Target: a metal-dependent hydrolase from Bacteroidota.

Target sequence: MTRFTTPIGEIAILHLGHASLLIQWEGKNIFIDPYSEVADYSLQPKADLILLTHHHYDHLDNKALVHIDSERTVYITSVEAAKSIHGANALKQGDSFNYEGIEIKAVYAYNIENRRDDGLPFHPRGEGNGYIMDFGGYIIYIAGDTEIIPEMRELGKIDLAFLPKNLPYTMSDEMFIKAVNLIKPAKVFPYHFFELDKESLMSKMPEGVVMITQ

Starting minibinder: RRFKLRKEYSRERIKKLKKYFKEEKKDIRKWFKRKGGKHKKYVKKQLKEFDKIMRRMMKDYRNYGFFFFF

Predicted structure:
């Protein structure tokens, strides 16, 4: 686990694999995009909060969810993903939700360049979410499935960014570096990959940005 | 229950799942060709991973029924 100090308490973050994260904060278990192919969710604690960026099988996985779901579990999802989860708090881009002092905002996540054979994007604009999680002034950006997009200019200060690196669905090396230069996070964590040339990517980080991995 | 779980006939569900992965693999292969074949090893591994995922989901569906779908 990697730990960070925030104004409202320490967070511990585990990259479970792919786009799946566990954030532990103040005795809470916060899961992001649970996916049973990358972790055994029967071995994970019950969730207090679950964020789903979108409805694809590798981000919304009922096999994973049945293990960590409980009566206390709060769901924050895209509108489309909410169709599969009764009682979810569906957020459209620009909407916010406050979870016990964490302010969570939905933002855009989409493809511009990478397209399916029929010419449609892998991720249409408006369908899925990224998330900004504000831990009392420590800001985490969960990009979801996205390329570099113009909305990234408007994110504000980002302390830790999770950016996807998974061709053809998300960013190339070039897109990833451009996104880092546009966002200028204090730290960047590449996720949503099968393979990553960490040394090559790290050598391309701009001044003032630290790339971290697990 | 919090999830929208539906009972469906296993043969139709299996066909839909196979079609989904077949179309995803086609999209990846076509994208690879449009990029001049530069990502050959990466694409091969990704296609193998899709086959593993499909086989596991098919096995889970056959063994546990509709609890893992919609």
């Amino acid at each position: 686990m990697t730990r960070f100090t925030t104004p409202i308490g320490e967070i511990a973050i585990l990259h479970l694999g792919h786009a799946s994260l566990l954030i532990q904060w103040e005795g809470k278990n916060i899961f992001i995009d649970p996916y049973s192919e990358v972790a055994d969710y029967s071995l994970q604690p019950k969730a207090d909060l679950i964020l789903l960026t979108h409805h694809h099988y590798d981000h919304l996985d009922n096999k994973a969810l049945v293990h960590i779901d409980s009566e206390r579990t709060v769901y924050i999802t895209s509108v489309e993903a909410a169709k599969s989860i009764h009682g979810a708090n569906a957020l459209k881009q620009g909407d916010s939700f406050n979870y016990e002092g964490i302010e969570i905002k939905a933002v855009y996540a989409y493809n511009i360049e990478n397209r399916r054979d029929d010419g449609l994007p892998f991720h249409p604009r408006g369908e899925g979410n990224g998330y900004i999680m504000d831990f009392g002034g420590y800001i985490i950006y969960i990009a979801g499935d996205t390329e570099i997009i113009p909305e990234m200019r408007e994110l504000g200060k980002i302390d830790l960014a999770f950016l996807p690196k998974n061709l053809p669905y998300t960013m190339s090396d070039e897109m990833f570096i451009k996104a880092v230069n546009l966002i200028k996070p204090a730290k960047v964590f590449p996720y949503h990959f099968f393979e990553l040339d960490k040394e090559s990517l790290m050598s391309k980080m701009p001044e003032g940005v630290v790339m971290i991995t697990q | 229950r919090r999830f929208k779980l539906r009972k469906e006939y296993s043969r139709e569900r299996i066909k839909k799942l196979k079609k989904y992965f077949k179309e995803e693999k086609k999209d990846i292969r076509k994208w690879f060709k449009r990029k001049g074949g530069k990502h050959k090893k990466y694409v091969k591994k990704q296609l193998k991973e899709f086959d593993k995922i499909m086989r596991r989901m098919m096995k889970d569906y056959r063994n546990y029924g509709f609890f893992f779908f919609f």

All structures and binding outcomes here are predictions from a modeled interface, not measurements.

For the binder carrying Arg2 to Phe and Lys45 to Phe, predicted association with the target is disfavored relative to the starting design, which remains the incumbent. Loop residue Arg2 forms a salt bridge with target Asp69, and Lys45, in helix 2, forms one with target Glu195. Phenylalanine can supply neither, a plausible cause, although the mutant cannot be placed reliably.

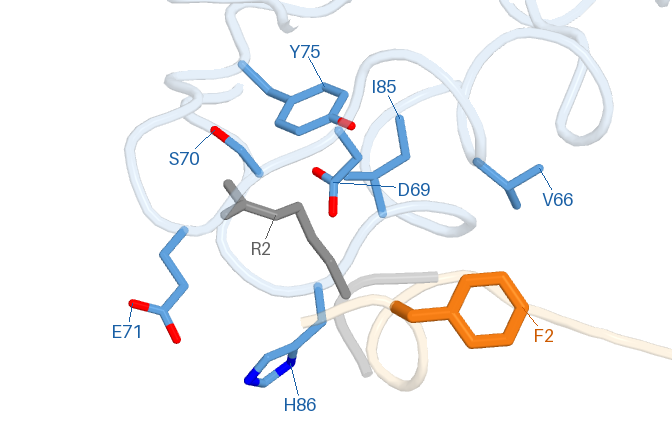
Arg2 to Phe, overlaid on the earlier pose near target Asp69 and Tyr75, with the old side chain gray, the new one orange and target residues blue. Throughout, dashed lines are the polar contacts of just the one model drawn; the text counts only contacts that most of the models share.

Engineered into the incumbent, Phe3 to Leu and Asp27 to Asn are predicted to loosen binding. Phe3 nestles among target Leu65, Val66, Tyr75 and Ile85, while Asp27, in helix 1, pairs with target Arg116. The new pose is uncertain, but a smaller hydrophobic group and a neutral amide could each weaken an anchor.

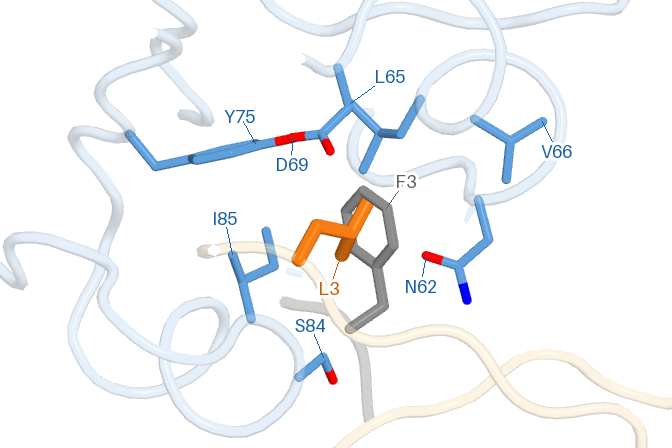
Phe3 to Leu, beside target Leu65, Val66, Tyr75 and Ile85.

Modeled binding strength for the mutant with Phe3 to Met, Asp27 to Asn and Met57 to Phe seems far lower than for the incumbent. The ring at position 3 and the charge at 27 are again removed, and Met57, which touches target Tyr57, becomes bulkier. No dependable pose emerges, and the effects cannot be separated.

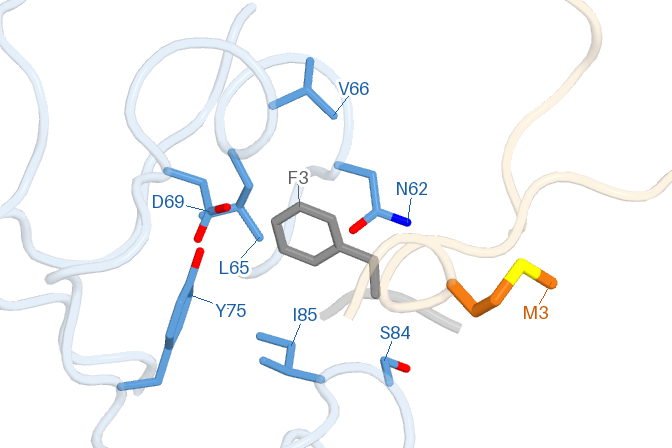
Phe3 to Met, overlaid on the earlier pose near target Leu65, Val66 and Ile85.

Leu17 to Glu, Asp27 to Gly and Glu49 to Asp are evaluated together, and the result is predicted to be a much looser binder than the incumbent. Its placement is unresolved. Glycine cannot pair with target Arg116, and aspartate may fall short of target Phe194, which Glu49 reaches. Leu17 has no consistent target contact, but a charge there, like glycine at 27, might destabilize helix 1.

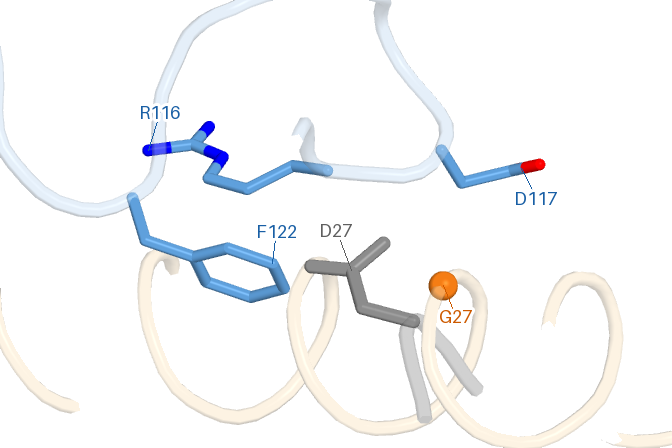
Asp27 to Gly, beside target Arg116, Asp117 and Phe122.

For the binder carrying Arg56 to Asn and Phe66 to Val, computed association is favored over the incumbent. In helix 2, Asn56 replaces a salt bridge to target Glu37 with a hydrogen bond, so a charge appears dispensable here. Loop residue Val66 grazes target Asn62 and Lys63, whereas Phe66 has no steady partner. Neither edit can be credited alone, and both carry forward.

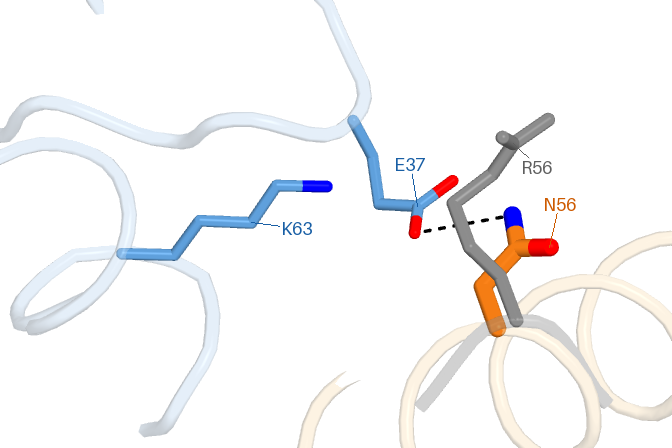
Arg56 to Asn, beside target Glu37 and Lys63.

Introduced into this new incumbent, Lys45 to Leu and Glu49 to His tighten predicted binding. Leu45 gives up the salt bridge to target Glu195 but still lies against that residue and Phe194. His49 keeps the contact with target Phe194, reaches Glu37 and hydrogen-bonds to Tyr35. A polar ring plausibly suits this aromatic, acidic patch better than a carboxylate does. This mutant becomes the incumbent.

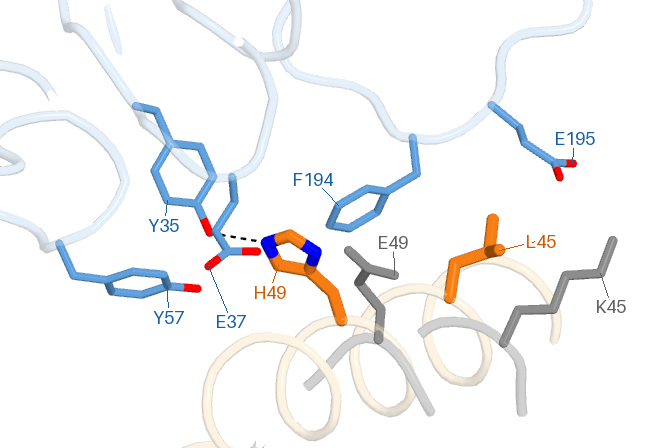
Glu49 to His and Lys45 to Leu, beside target Tyr35, Glu37, Phe194 and Glu195.

Predicted binding strength with Gln46 to Ala and Phe70 to Arg is lower than for the incumbent. In helix 2, Ala46 still touches target Phe194 but loses glutamine's contact with Tyr169. At the binder's C-terminus, Arg70 trades contact with target Tyr57 for hydrogen bonds to Ser84 and the His55 backbone. The shortened side chain at 46 may cost more than those bonds return.

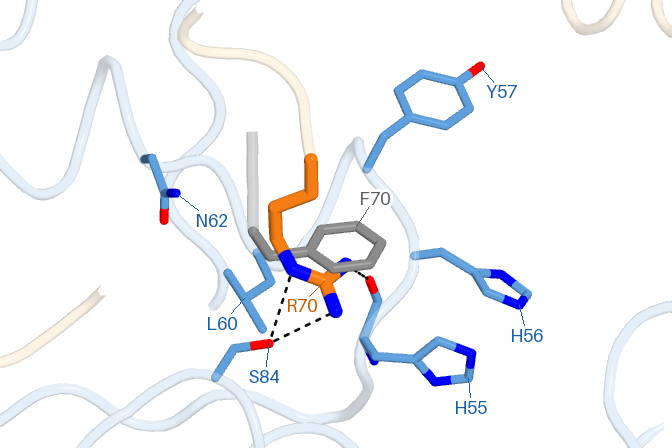
Phe70 to Arg, beside target His55, Tyr57, Leu60 and Ser84.

Under evaluation next are Tyr42 to Phe and Phe70 to Gly, and the mutant is expected to bind far more loosely than the incumbent. Tyr42, in helix 2, hydrogen-bonds to target Lys165, which phenylalanine's side chain cannot do. Glycine removes the ring resting on target Tyr57. Either loss could matter, but there is no trustworthy pose to inspect.

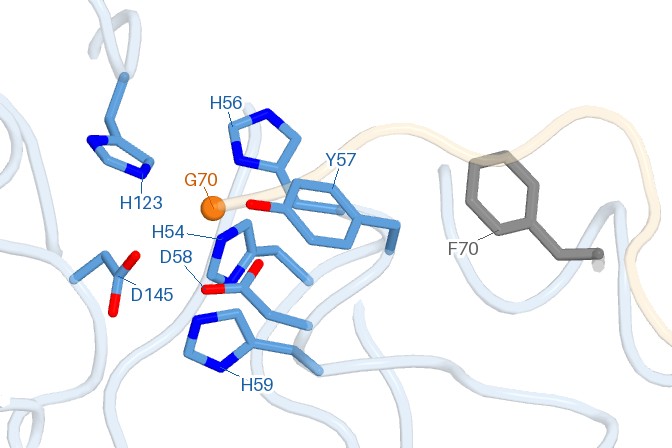
Phe70 to Gly, overlaid on the earlier pose near target His56, Tyr57 and Asp58.

For the binder carrying Gln46 to Ala, Lys59 to Glu and Phe70 to Arg, modeled association is disfavored relative to the incumbent. Binder position 59 makes no lasting contact with either charge. Arg70 again reaches the backbone of target His55, while Ala46 again loses target Tyr169, as does binder Ile28. Poorer coverage of that tyrosine is a possible cause.

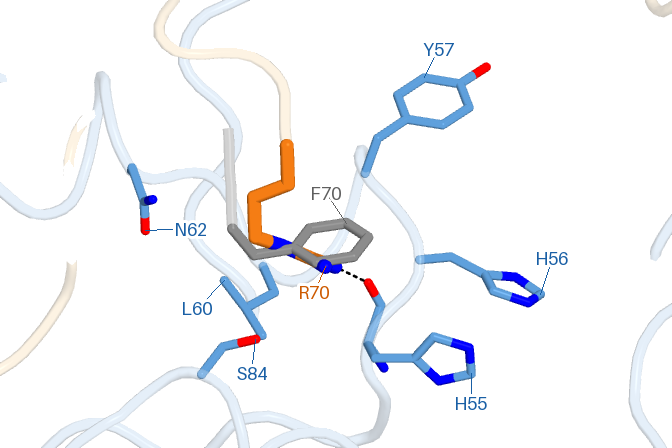
Phe70 to Arg, near target His55, Tyr57 and Leu60.

Built into the incumbent, Lys4 to Glu and Lys35 to Gln roughly preserve predicted binding. A backbone hydrogen bond from binder position 4 to target Asn62 disappears, as does Lys35's faint contact with target Asn114. Both seem peripheral, or are offset as binder Glu24 regains a hydrogen bond to target Tyr169. The edits are not kept.

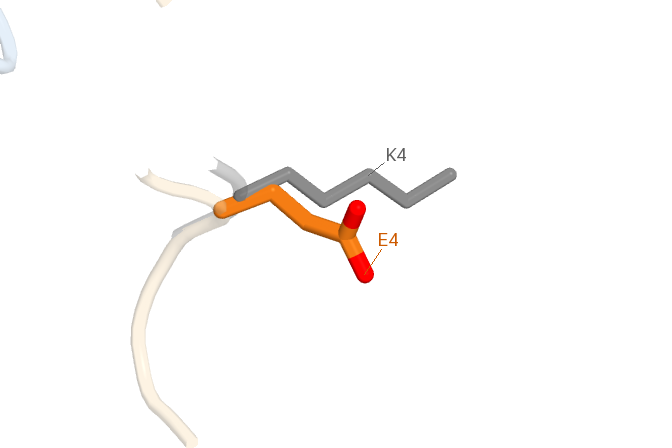
Lys4 to Glu, with no target residue near enough to draw.

Computed binding strength with Glu24 to Leu, Arg34 to Lys and Leu45 to Glu is far lower than for the incumbent. With no reliable pose, the reasons are inferred. Leu24 cannot keep the salt bridge to target Arg116, Lys34 may not span target Asp117 and the Arg115 backbone as arginine does, and Glu45 would put a like charge beside target Glu195.

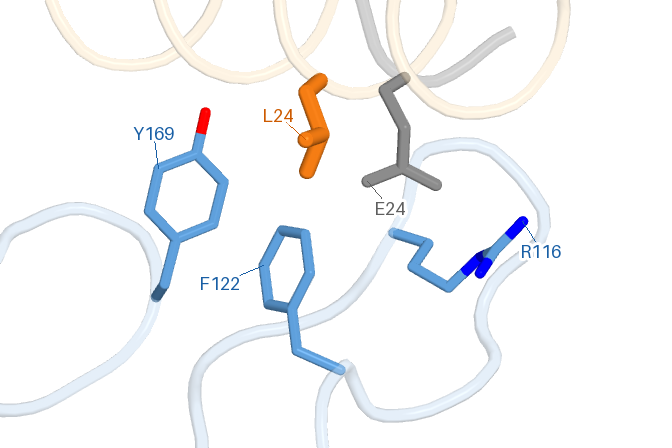
Glu24 to Leu, beside target Arg116, Phe122 and Tyr169.

Here Tyr42 to Glu, Leu45 to His and Phe70 to Gly are evaluated, giving a binder modeled as looser than the incumbent. Glu42 turns the hydrogen bond with target Lys165 into a salt bridge. However, His45 loses target Phe194 and Gly70 loses target Tyr57, suggesting that the new charge pair cannot repay the lost nonpolar contact.

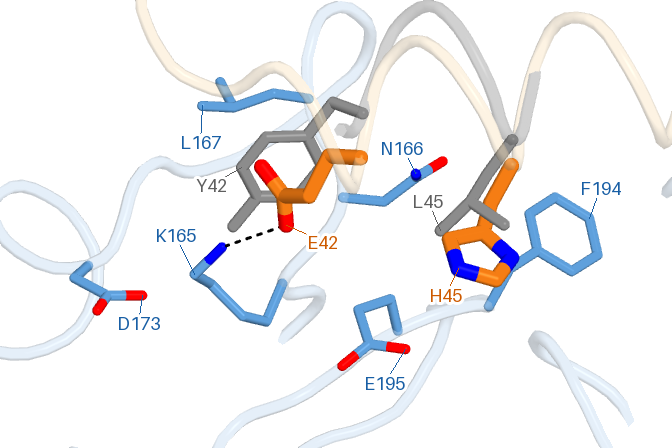
Tyr42 to Glu and Leu45 to His, beside target Lys165, Leu167, Phe194 and Glu195.

For the binder carrying Phe3 to Tyr, Lys26 to His and Gln46 to Thr, predicted association is strongly disfavored relative to the incumbent. Tyr3 leaves the patch around target Leu65, Val66 and Ile85, and binder Arg2 loses its salt bridge to target Asp69. The added hydroxyl may be hard to bury there. Thr46 also loses target Tyr169, and a new hydrogen bond from His26 to target Asp117 apparently does not compensate.

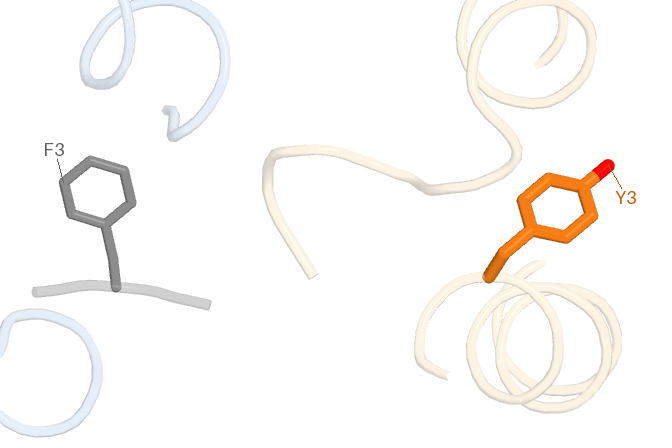
Phe3 to Tyr, with the old binder overlaid on the new pose and no target residue near enough to draw.

Engineered into the incumbent, Asp60 to Glu and Phe69 to His leave modeled binding about unchanged. The longer acid retains the salt bridge to target Lys63, so charge may matter more than reach. His69 only brushes target Asn62, to which Phe69 makes a backbone hydrogen bond. The incumbent stays.

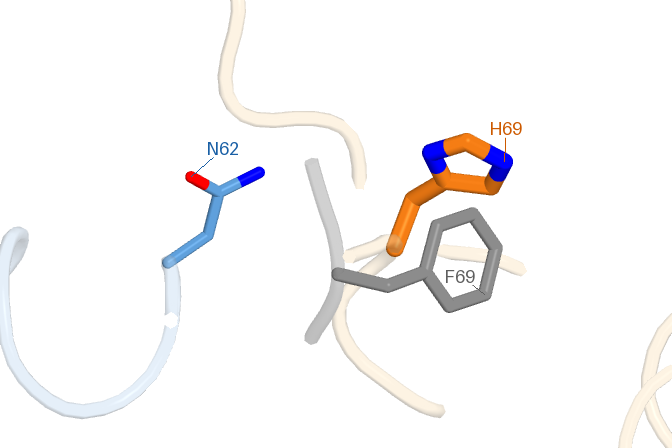
Phe69 to His, beside target Asn62.

Predicted binding strength with Lys4 to Ser and Lys30 to Arg seems level with the incumbent. Ser4 keeps the hydrogen bond to target Asn62, which uses the binder's backbone, and Arg30 keeps the salt bridge to target Asp117. The preserved contacts fit the outcome, and neither edit carries forward.

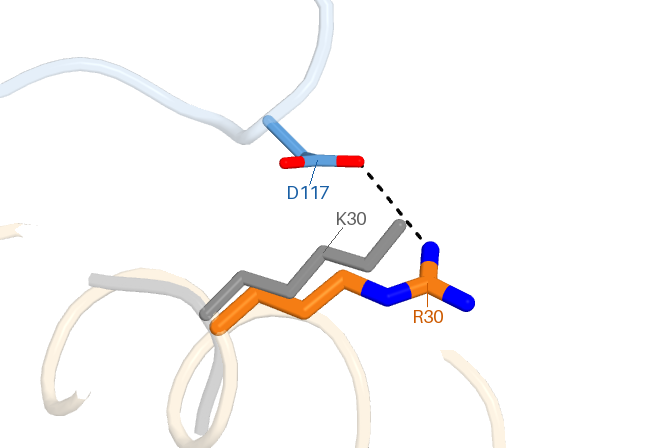
Lys30 to Arg, beside target Asp117.

Glu23 to Lys, Met57 to Ala and Phe70 to Arg are evaluated together, and the result is predicted to be a tighter binder than the incumbent. Arg70 leaves target Tyr57, lies along Leu60, and hydrogen-bonds to Ser84 and the backbones of His55 and Leu60, plausibly a good use of arginine's reach and many donors. Binder Phe50 now meets target Tyr57, and binder Lys26 pairs with target Asp117. The contacts show no direct benefit from the other edits: position 57 has no steady partner before or after, and Lys23 brings a like charge near target Arg116. All three are kept.

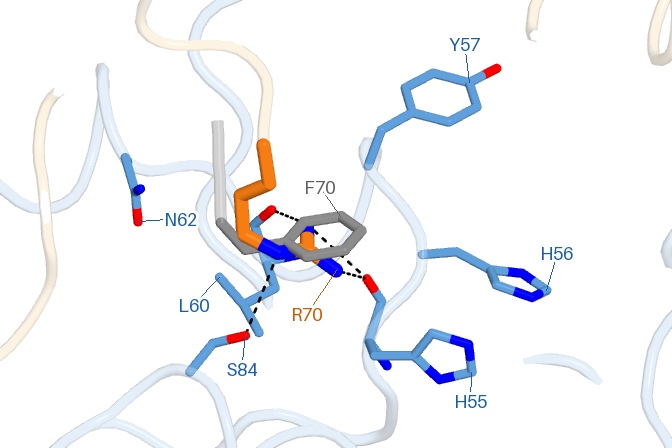
Phe70 to Arg, among target His55, Tyr57, Leu60 and Ser84.

This mutant is the best design overall, with predicted binding far stronger than at the start. It carries Glu23 to Lys, Lys45 to Leu, Glu49 to His, Arg56 to Asn, Met57 to Ala, Phe66 to Val and Phe70 to Arg.

Final sequence: RRFKLRKEYSRERIKKLKKYFKKEKKDIRKWFKRKGGKHKKYVKLQLKHFDKIMRNAMKDYRNYGVFFFR

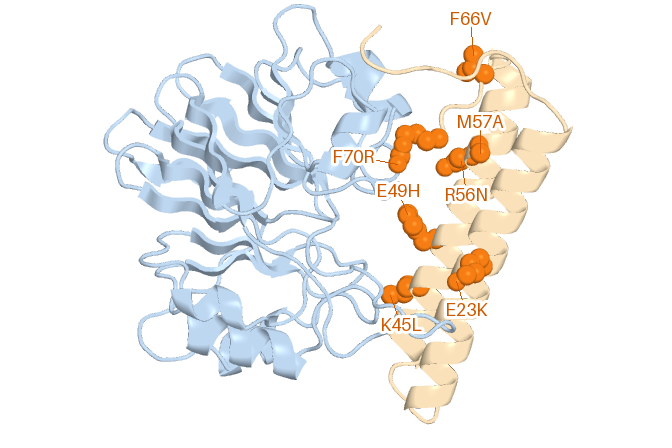
The final complex, with the target pale blue, the binder pale orange and side chains that differ from the start as orange spheres.

Every mutant combines edits, so preferences at single positions remain inferences. In the binder's N-terminal loop, the predictions favor Arg2 against target Asp69 and phenylalanine at 3 against target Leu65, Val66 and Ile85. In helix 1 they favor acids at 24 and 27 facing target Arg116, while binder Ile28 and Trp31, never varied, cover the target's Leu167 to Tyr169 loop.

In helix 2 they favor Tyr42 bonding to target Lys165, nonpolar Leu45 on target Phe194, Gln46 reaching target Tyr169, and His49 and Asn56 bonding to target Tyr35 and Glu37 respectively. Either acid at 60 can serve target Lys63, either lysine or arginine at 30 can serve target Asp117, and position 4 is tolerant. Arg70 offers hydrogen bonds to the target backbone, though it accompanies a predicted gain only in the mutant that retains Gln46.

The predictions disfavor combinations that replace Arg2 or Phe3, neutralize Glu24 or Asp27, shorten Gln46, put an acid at 45 or cut position 70 back to glycine.